# Changing a minibinder against small ribosomal subunit protein eS6

The target was small ribosomal subunit protein eS6.

Target sequence: MVSSEKIVYKLNISGGSEGPGKGLSKLIEIDQKKFRFDGMKIGDIIKGGLIGFPNYEFQITGGSDSSGFPMRKDVHGPVKKKILVSKRASGYKPQRRGERRRKTVRGNEVTTDMTLLNLKVAKYGEAELFKKE

Starting binder sequence: DEEEERRIMEETKLVVGMIDGLSSLASFHANRAYRGIKRGENIQIVRNIVKMLTEEFRKLKELLKMLQ

Computed backbone of the complex, before any changes:
């Protein structure tokens, strides 16, 4: 039997640069068995009603997998790969390595390996999400 | 009385909000499954998406019962 390991999404919700939650953030954990966001990409919307905030909408801005590798908007698909920081895309030739590092990243698509999702409020609902008191 | 009605309306709003969110998620996964079938993707991928749909609909059914 494959043991049911407790795998959670940590939803790091930012209030954004404008609006009632400016500069604030909140972390909410949910069980992946309860909700599955697999296949969604950076830019997609999650409805706040799922976590008790009706009429809120949250936009996926990023995330990290269980090993801590960050999602990249510009890397397409549900992939995990090493990239070099570079000024060009295709036709890249081997170069000196002194000033550059290989970084393992995830693509822009959520997978079962994701444990942290960074969200921002795209639409505020009536309930107060970010309480100062 | 009015206080009881307010409490009922707030609880209903939360349940309807959950239904809204799960419906949106189910629609997303259904679209993924449909596209996967059209592209001839690996059947195991499609089966996993269908499992997610099944759980989402199970939860929706439970939420609808709470409103009855």
């Amino acid at each position: 039997m494959v043991s049911s390991e407790k795998i959670v999404y940590k939803l790091n919700i930012s209030g954004g640069s404008e609006g009632p939650g400016k500069g604030l953030s909140k972390l909410i954990e949910i069980d992946q068995k309860k909700f599955r966001f697999d296949g969604m990409k950076i830019g997609d919307i999650i409805k706040g009603g799922l976590i008790g905030f009706p009429n809120y909408e949250f936009q996926i801005t990023g995330g990290s997998d269980s090993s801590g590798f960050p999602m990249r908007k510009d890397v397409h698909g549900p992939v995990k790969k090493k990239i070099l920081v570079s000024k060009r895309a295709s036709g890249y030739k081997p170069q000196r390595r002194g000033e550059r590092r290989r970084k393992t990243v995830r693509g822009n698509e959520v997978t079962t390996d994701m444990t942290l999702l960074n969200l921002k409020v795209a639409k505020y609902g009536e309930a107060e999400l970010f309480k100062k008191e | 009385d009015e206080e009881e009605e307010r409490r009922i309306m707030e609880e209903t709003k939360l349940v309807v909000g959950m239904i809204d969110g799960l419906s949106s998620l189910a629609s997303f996964h259904a679209n993924r499954a449909y596209r996967g079938i059209k592209r001839g993707e690996n059947i195991q991928i499609v089966r996993n998406i269908v499992k997610m749909l099944t759980e989402e609909f199970r939860k929706l059914k439970e939420l609808l019962k709470m409103l009855q």

All structures and outcomes described here were computed from predictions of the binding interface, and none was measured.

## Step 1: K13→Y, I49→M and M52→F

Combining K13→Y in the binder's first helix with I49→M and M52→F in its second left predicted affinity about the same. K13 had only grazed target P54, whereas Y13 rested on it and hydrogen-bonded to target E126. F52 kept methionine's contact with target R36 but lost target D38, and neither residue at position 49 made steady contact. Gains and losses may have cancelled. The starting design remained the current lead.

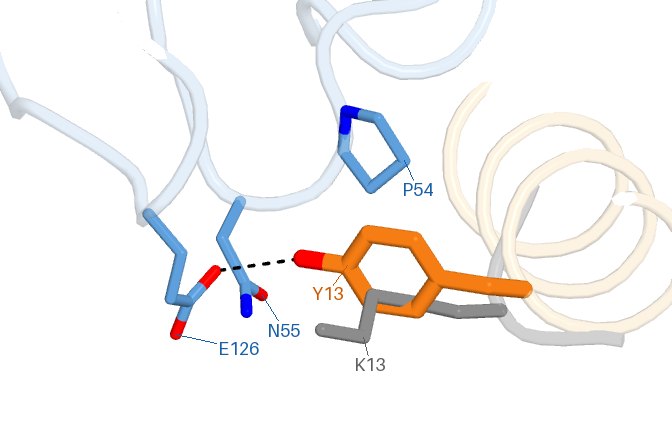
Binder K13→Y near target P54, N55 and E126, with the old side chain in gray, the new one in orange and target residues in blue. Dashes in these pictures mark polar contacts in a single prediction; a bond that most other predictions lack is treated as absent in the text.

## Step 2: K13→Y, M52→F and E56→D

Predicted affinity increased when K13→Y and M52→F came with E56→D, in the second helix. Y13 lay against target P54 and hydrogen-bonded to both N55 and E126. F52 covered target R36 and D38, as methionine had, while the shorter D56 gave up a faint contact with R36.

Elsewhere, binder R32 traded a hydrogen bond to the target D38 backbone for a salt bridge with E109, and binder M18 left target F35 and L50. No single change could take the credit, and all three were carried forward in the current lead.

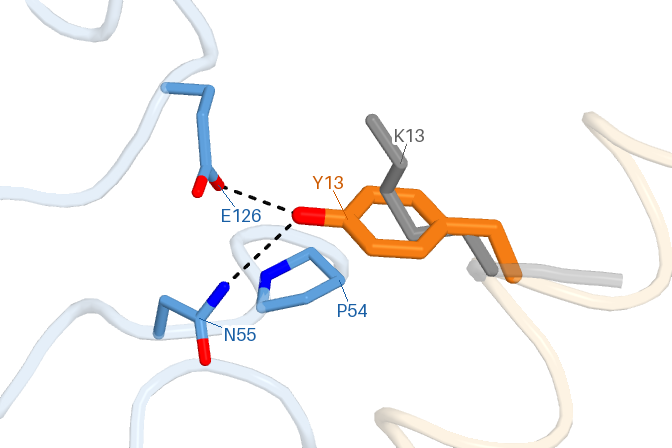
Binder K13→Y beside target P54, N55 and E126.

## Step 3: L14→P, R32→Q and F52→L

Together, L14→P, R32→Q and F52→L decreased predicted affinity sharply. The variant could not be placed reliably on the target. In the current lead, L14 had touched target P54, R32 had paired with E109, and F52 had covered R36 and D38. Proline may have distorted the first helix, and glutamine cannot form a salt bridge, but the three effects could not be separated.

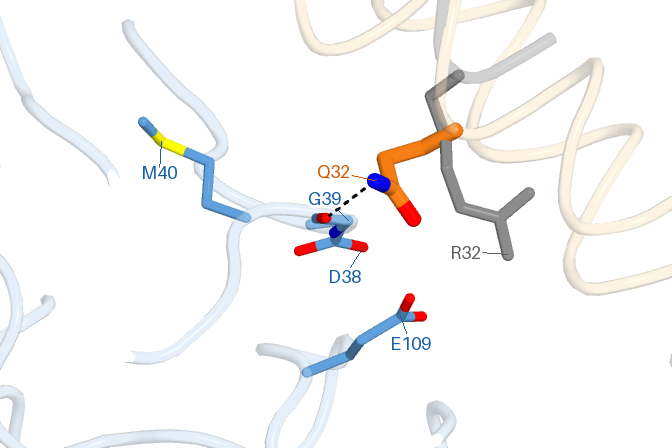
Binder R32→Q with target D38, G39, M40 and E109.

## Step 4: Y34→K

Y34→K, in the first helix, made no appreciable difference to predicted affinity. Neither side chain held a contact with the target, which probably explains why a charge could replace an aromatic ring. Binder F28 picked up a contact with target D44, but the change was not kept.

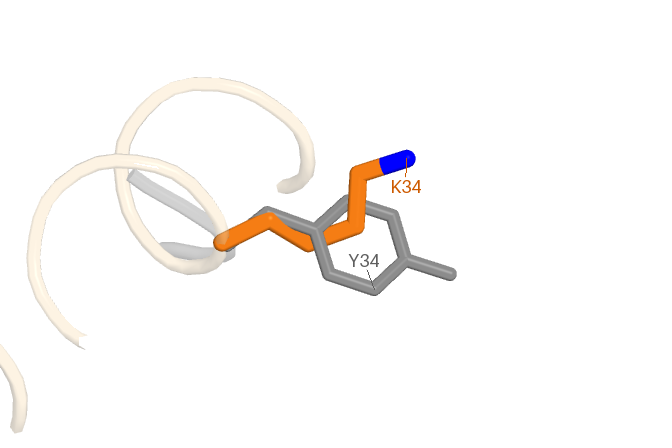
Binder Y34→K, with no target residue near enough to draw.

## Step 5: V15→I, R35→E and I49→M

Predicted affinity held steady with V15→I, R35→E and I49→M. Positions 15 and 35, in the first helix, had no stable target partner before or after, and M49 leaned on target D38 as I49 did in the current lead. Binder L25 gained target F35, binder R32 lost G39, and binder R39 approached the similarly charged target K41. None of the changes was retained.

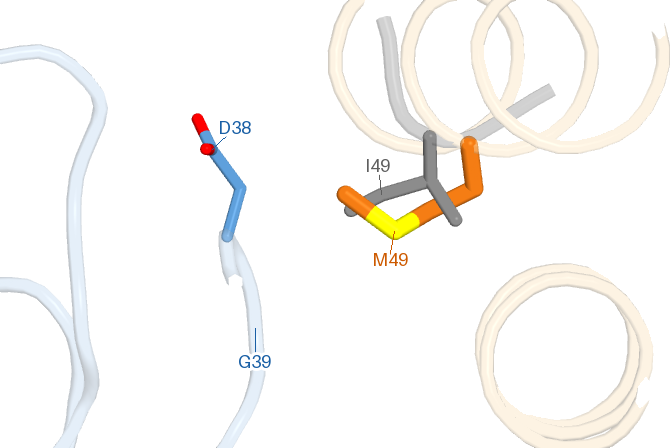
Binder I49→M next to target D38 and G39.

## Step 6: D20→S, R32→H and F52→T

The combination of D20→S, R32→H and F52→T decreased predicted affinity. Two salt bridges from the first helix disappeared, D20 to target K47 and R32 to target E109, although H32 still touched G39. The small T52 reached target R36 but not D38. Any of these losses could have mattered, and a new contact between binder L25 and target F35 did not make up for them.

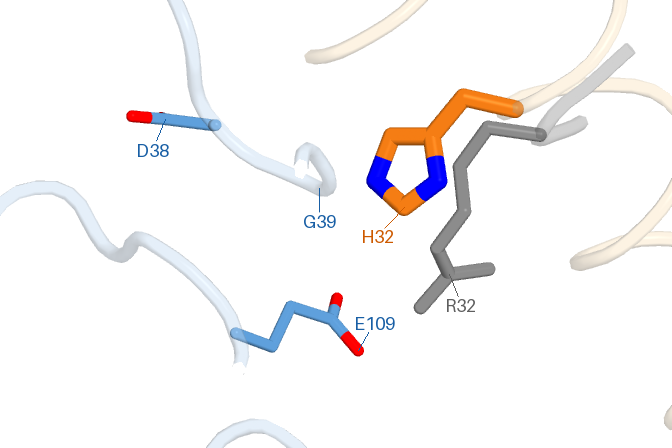
Binder R32→H alongside target D38, G39 and E109.

## Step 7: Y13→I

With Y13→I alone, predicted affinity was essentially unchanged. Isoleucine only brushed target P54 and could not replace the hydrogen bonds to N55 and E126, while binder L14 gained target G52. Those bonds apparently added little, perhaps because water can satisfy exposed polar groups about as well. Y13 stayed.

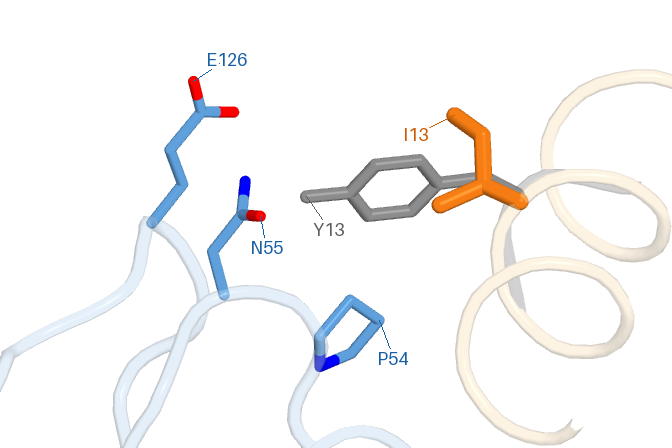
Binder Y13→I near target P54, N55 and E126.

## Step 8: F57→M

The second-helix change F57→M left predicted affinity roughly where it was. Neither residue engaged the target steadily, and methionine presumably preserved enough hydrophobic character for any role within the binder. The current lead kept F57.

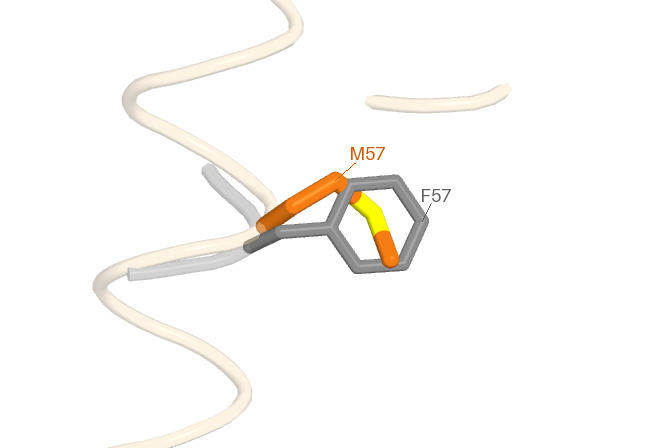
Binder F57→M, with no target residue close enough to appear.

## Step 9: L22→Q

A large decrease in predicted affinity followed L22→Q, in the first helix. Leucine had nestled against target F35 and L50, two hydrophobic residues from a loop and a helix. With glutamine, no dependable binding arrangement emerged. Burying an amide costs its hydrogen bonds to water, and these side chains offer none in return, so the change probably removed a hydrophobic anchor.

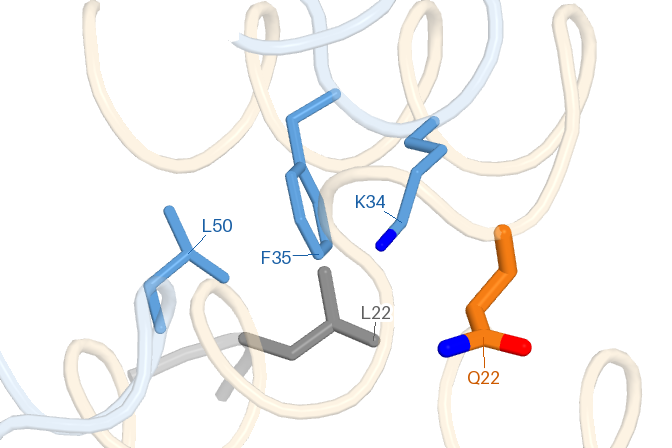
Binder L22→Q, overlaid on the earlier design's pose, with target K34, F35 and L50.

## Step 10: F52→M

Restoring the starting residue through F52→M decreased predicted affinity. Both side chains touched target R36 and D38, so the contacts alone did not explain the result. A flat, rigid ring may have fitted this loop better than a flexible chain. The reversal showed that F52 contributed to the current lead's predicted advantage.

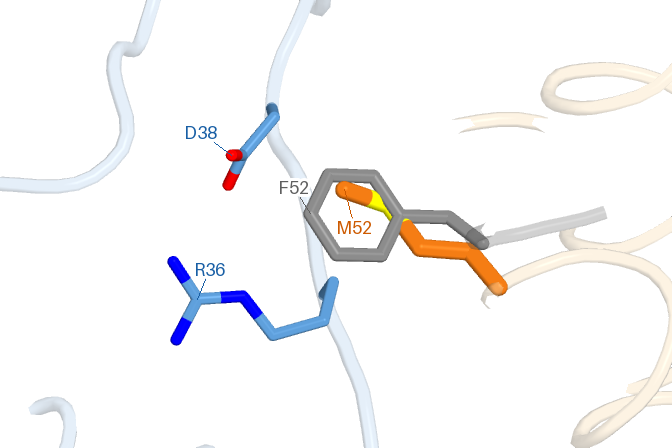
Binder F52→M beside target R36 and D38.

## Step 11: R32→E

Reversing a first-helix charge with R32→E decreased predicted affinity. Arginine had lain against target G39 and formed a salt bridge with E109, whereas glutamate lost the bridge and scarcely reached G39. Binder L25 gained target F35, but a negative side chain seemed poorly suited to a site near the acidic E109.

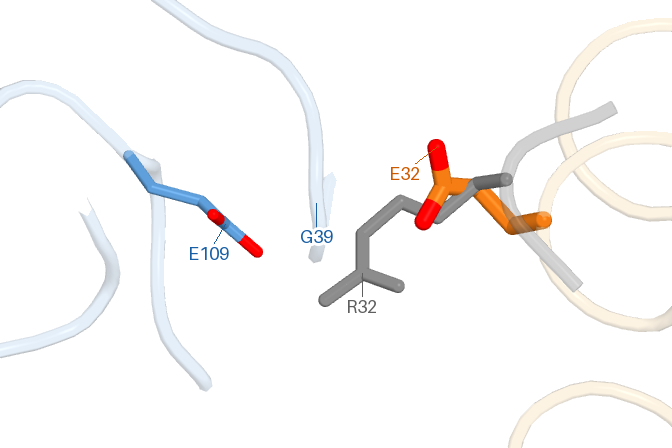
Binder R32→E with target G39 and E109.

## Step 12: Y13→I, L14→K and D56→Q

Predicted affinity decreased steeply with Y13→I, L14→K and D56→Q. I13 still met target P54 but made no hydrogen bonds, K14 lost leucine's contact with P54, and Q56 just skimmed target K34. Binder R32 lost its bridge to target E109 and binder F52 left D38, while binder M18 gained target F35 and L50 and binder S24 gained K47.

Because Y13→I alone had been tolerated, the charge replacing hydrophobic L14 was a plausible cause, though it was not isolated.

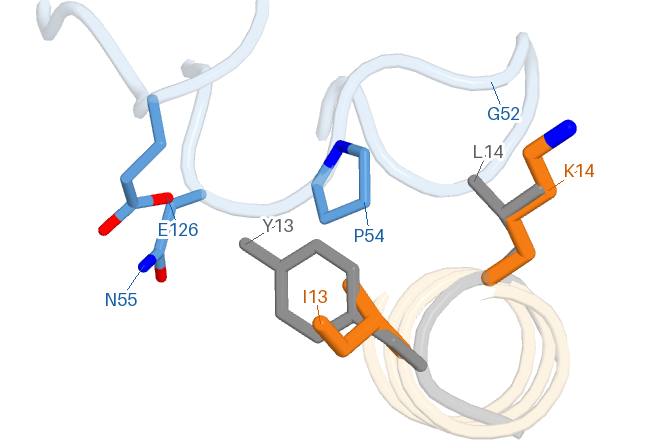
Binder Y13→I and L14→K near target G52, P54, N55 and E126.

## Step 13: F52→W

Enlarging the ring with F52→W decreased predicted affinity. Tryptophan retained target R36 and D38 and added a hydrogen bond to D38. Binder M18 also gained target F35, and binder F28 gained D44. These extra contacts did not account for the decrease, though the bulkier ring may have fitted awkwardly.

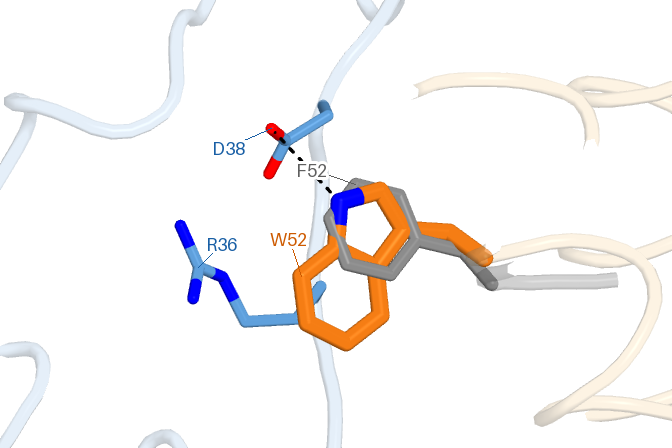
Binder F52→W next to target R36 and D38.

## Step 14: Y13→H

Predicted affinity hardly moved with Y13→H. Histidine stayed against target P54 without tyrosine's hydrogen bonds, while binder F28 and R32 gained packing with target D44 and E109, respectively. Like isoleucine, it suggested that the bonds from position 13 were dispensable. The change was not adopted.

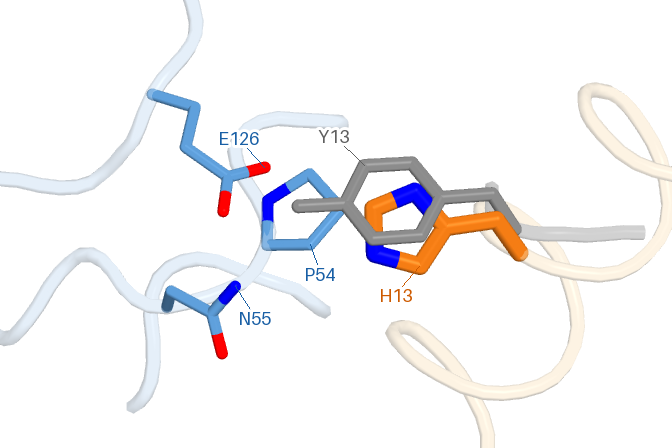
Binder Y13→H alongside target P54, N55 and E126.

## Step 15: F52→K

F52→K decreased predicted affinity greatly. Lysine still touched target R36 and D38 and even formed a salt bridge with D38, while binder R32 lost target G39. The cost of stripping water from a charge, and of placing it near the positive R36, may have outweighed the new pairing.

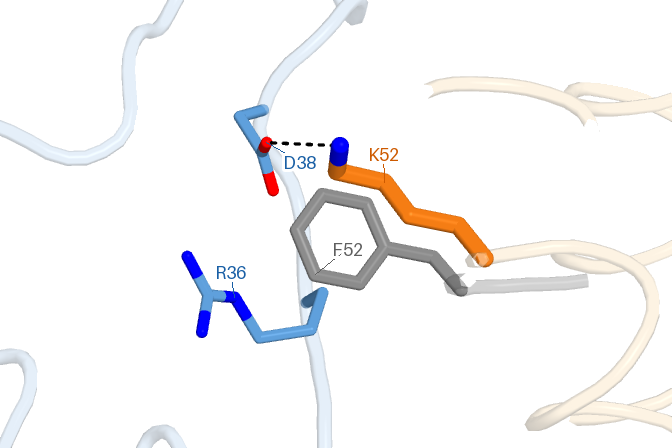
Binder F52→K with target R36 and D38.

## Step 16: F28→H

The first-helix change F28→H increased predicted affinity. Phenylalanine had rested on target G39 and M40, whereas histidine rested on M40 and the strand residue D44. A smaller, polar ring may better suit a surface where a methionine adjoins an acid, although no hydrogen bond to D44 was seen. Binder L25 also gained packing with target F35, as did binder R32 with E109. H28 joined Y13, F52 and D56 in the current lead.

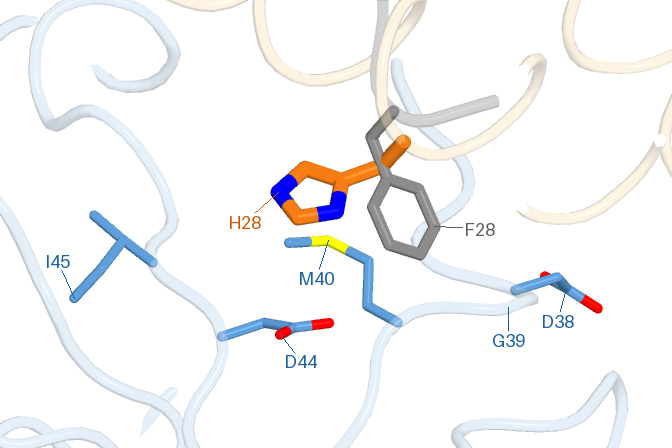
Binder F28→H among target D38, G39, M40, D44 and I45.

## Step 17: F52→Q

Relative to the updated lead, predicted affinity decreased with F52→Q. Glutamine kept target R36 but lost D38, and on the same helix binder I49 and K59 lost packing with target D38 and K34. Binder R35 and R39 gained salt bridges to target E109, and R35 hydrogen-bonded to the G39 backbone. These polar gains apparently could not offset looser packing along the second helix.

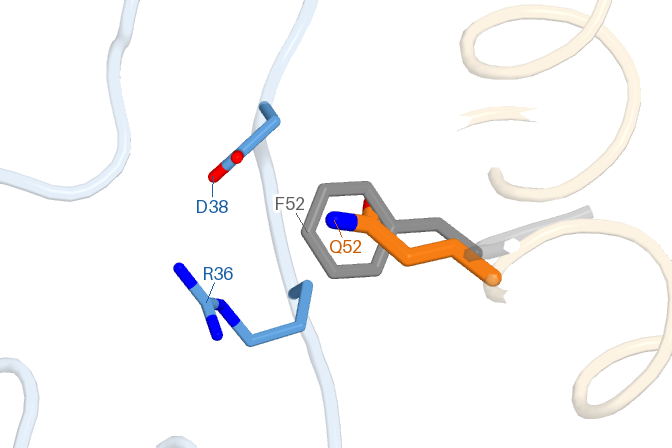
Binder F52→Q near target R36 and D38.

## Step 18: I49→M

On its own, I49→M left predicted affinity about level. Both hydrophobic side chains leaned on target D38, suggesting that this contact did not depend on isoleucine's branched shape. I49 was retained.

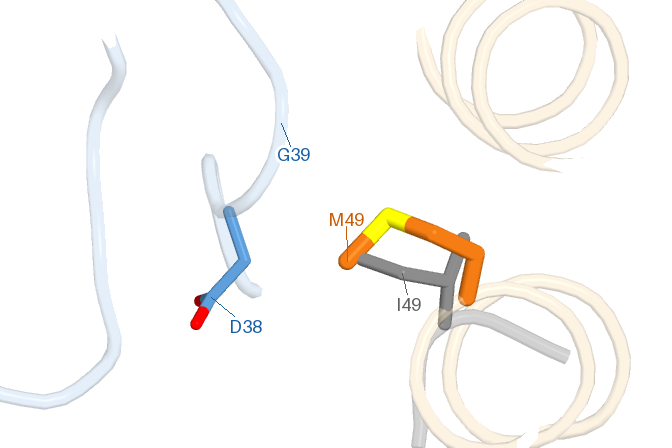
Binder I49→M beside target D38 and G39.

## Step 19: L22→Q, L25→V and F52→Y

L22→Q, L25→V and F52→Y together brought a large decrease in predicted affinity. The binder's placement became too uncertain to assign contacts. Previously, L22 had met target F35 and L50, L25 had met F35 and F37, and F52 had covered R36 and D38. L22→Q alone had been similarly disruptive and could explain the result, leaving the effects of valine and tyrosine unknown.

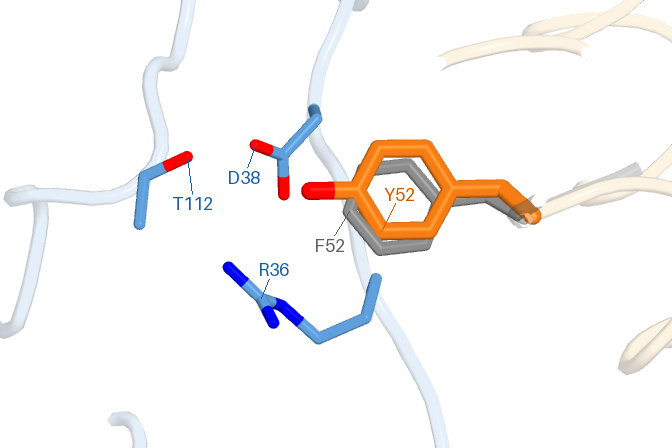
Binder F52→Y, overlaid on the earlier design's pose, with target R36, D38 and T112.

## The final design

The best design came from step 16 and carried K13→Y, F28→H, M52→F and E56→D. Its predicted affinity was far higher than the starting design's, and its interface was modelled with confidence.

Final binder sequence: DEEEERRIMEETYLVVGMIDGLSSLASHHANRAYRGIKRGENIQIVRNIVKFLTEDFRKLKELLKMLQ

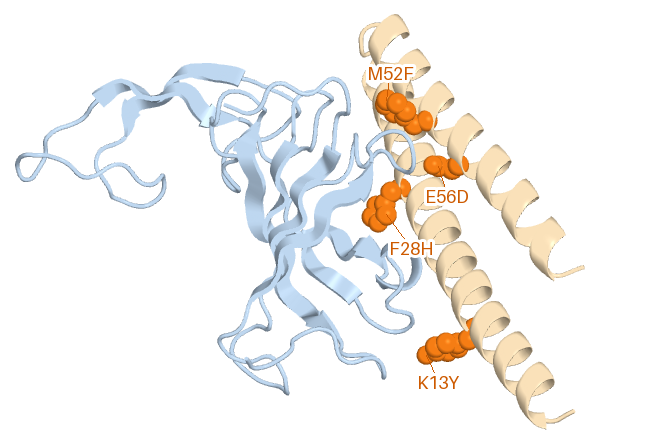
The final complex, with the target in pale blue, the binder in pale orange and side chains that differ from the start as orange spheres.

## What this target wants from a binder

The predictions favored hydrophobic side chains facing target F35, F37 and L50, supplied by binder L22 and L25. The evidence was strongest for L22, which was changed alone. They also favored phenylalanine at binder position 52 against target R36 and D38, histidine over phenylalanine at 28 beside M40 and D44, and a positive arginine at 32 reaching E109.

Binder L14 on target P54 and binder D20 paired with K47 looked worth keeping, although both were changed only in combinations. Binder H29 and K59 hydrogen-bonded to the target backbone but were never varied. Position 13 accepted isoleucine or histidine, and positions 34, 49 and 57 tolerated the one replacement tried at each.

The predictions argued against a polar residue at binder position 22, an acid at 32 and, less certainly, proline or lysine at 14. At 52, methionine, glutamine, tryptophan and especially lysine all fell short of phenylalanine, even where they added a hydrogen bond or salt bridge. That site appeared to prefer a nonpolar ring of moderate size.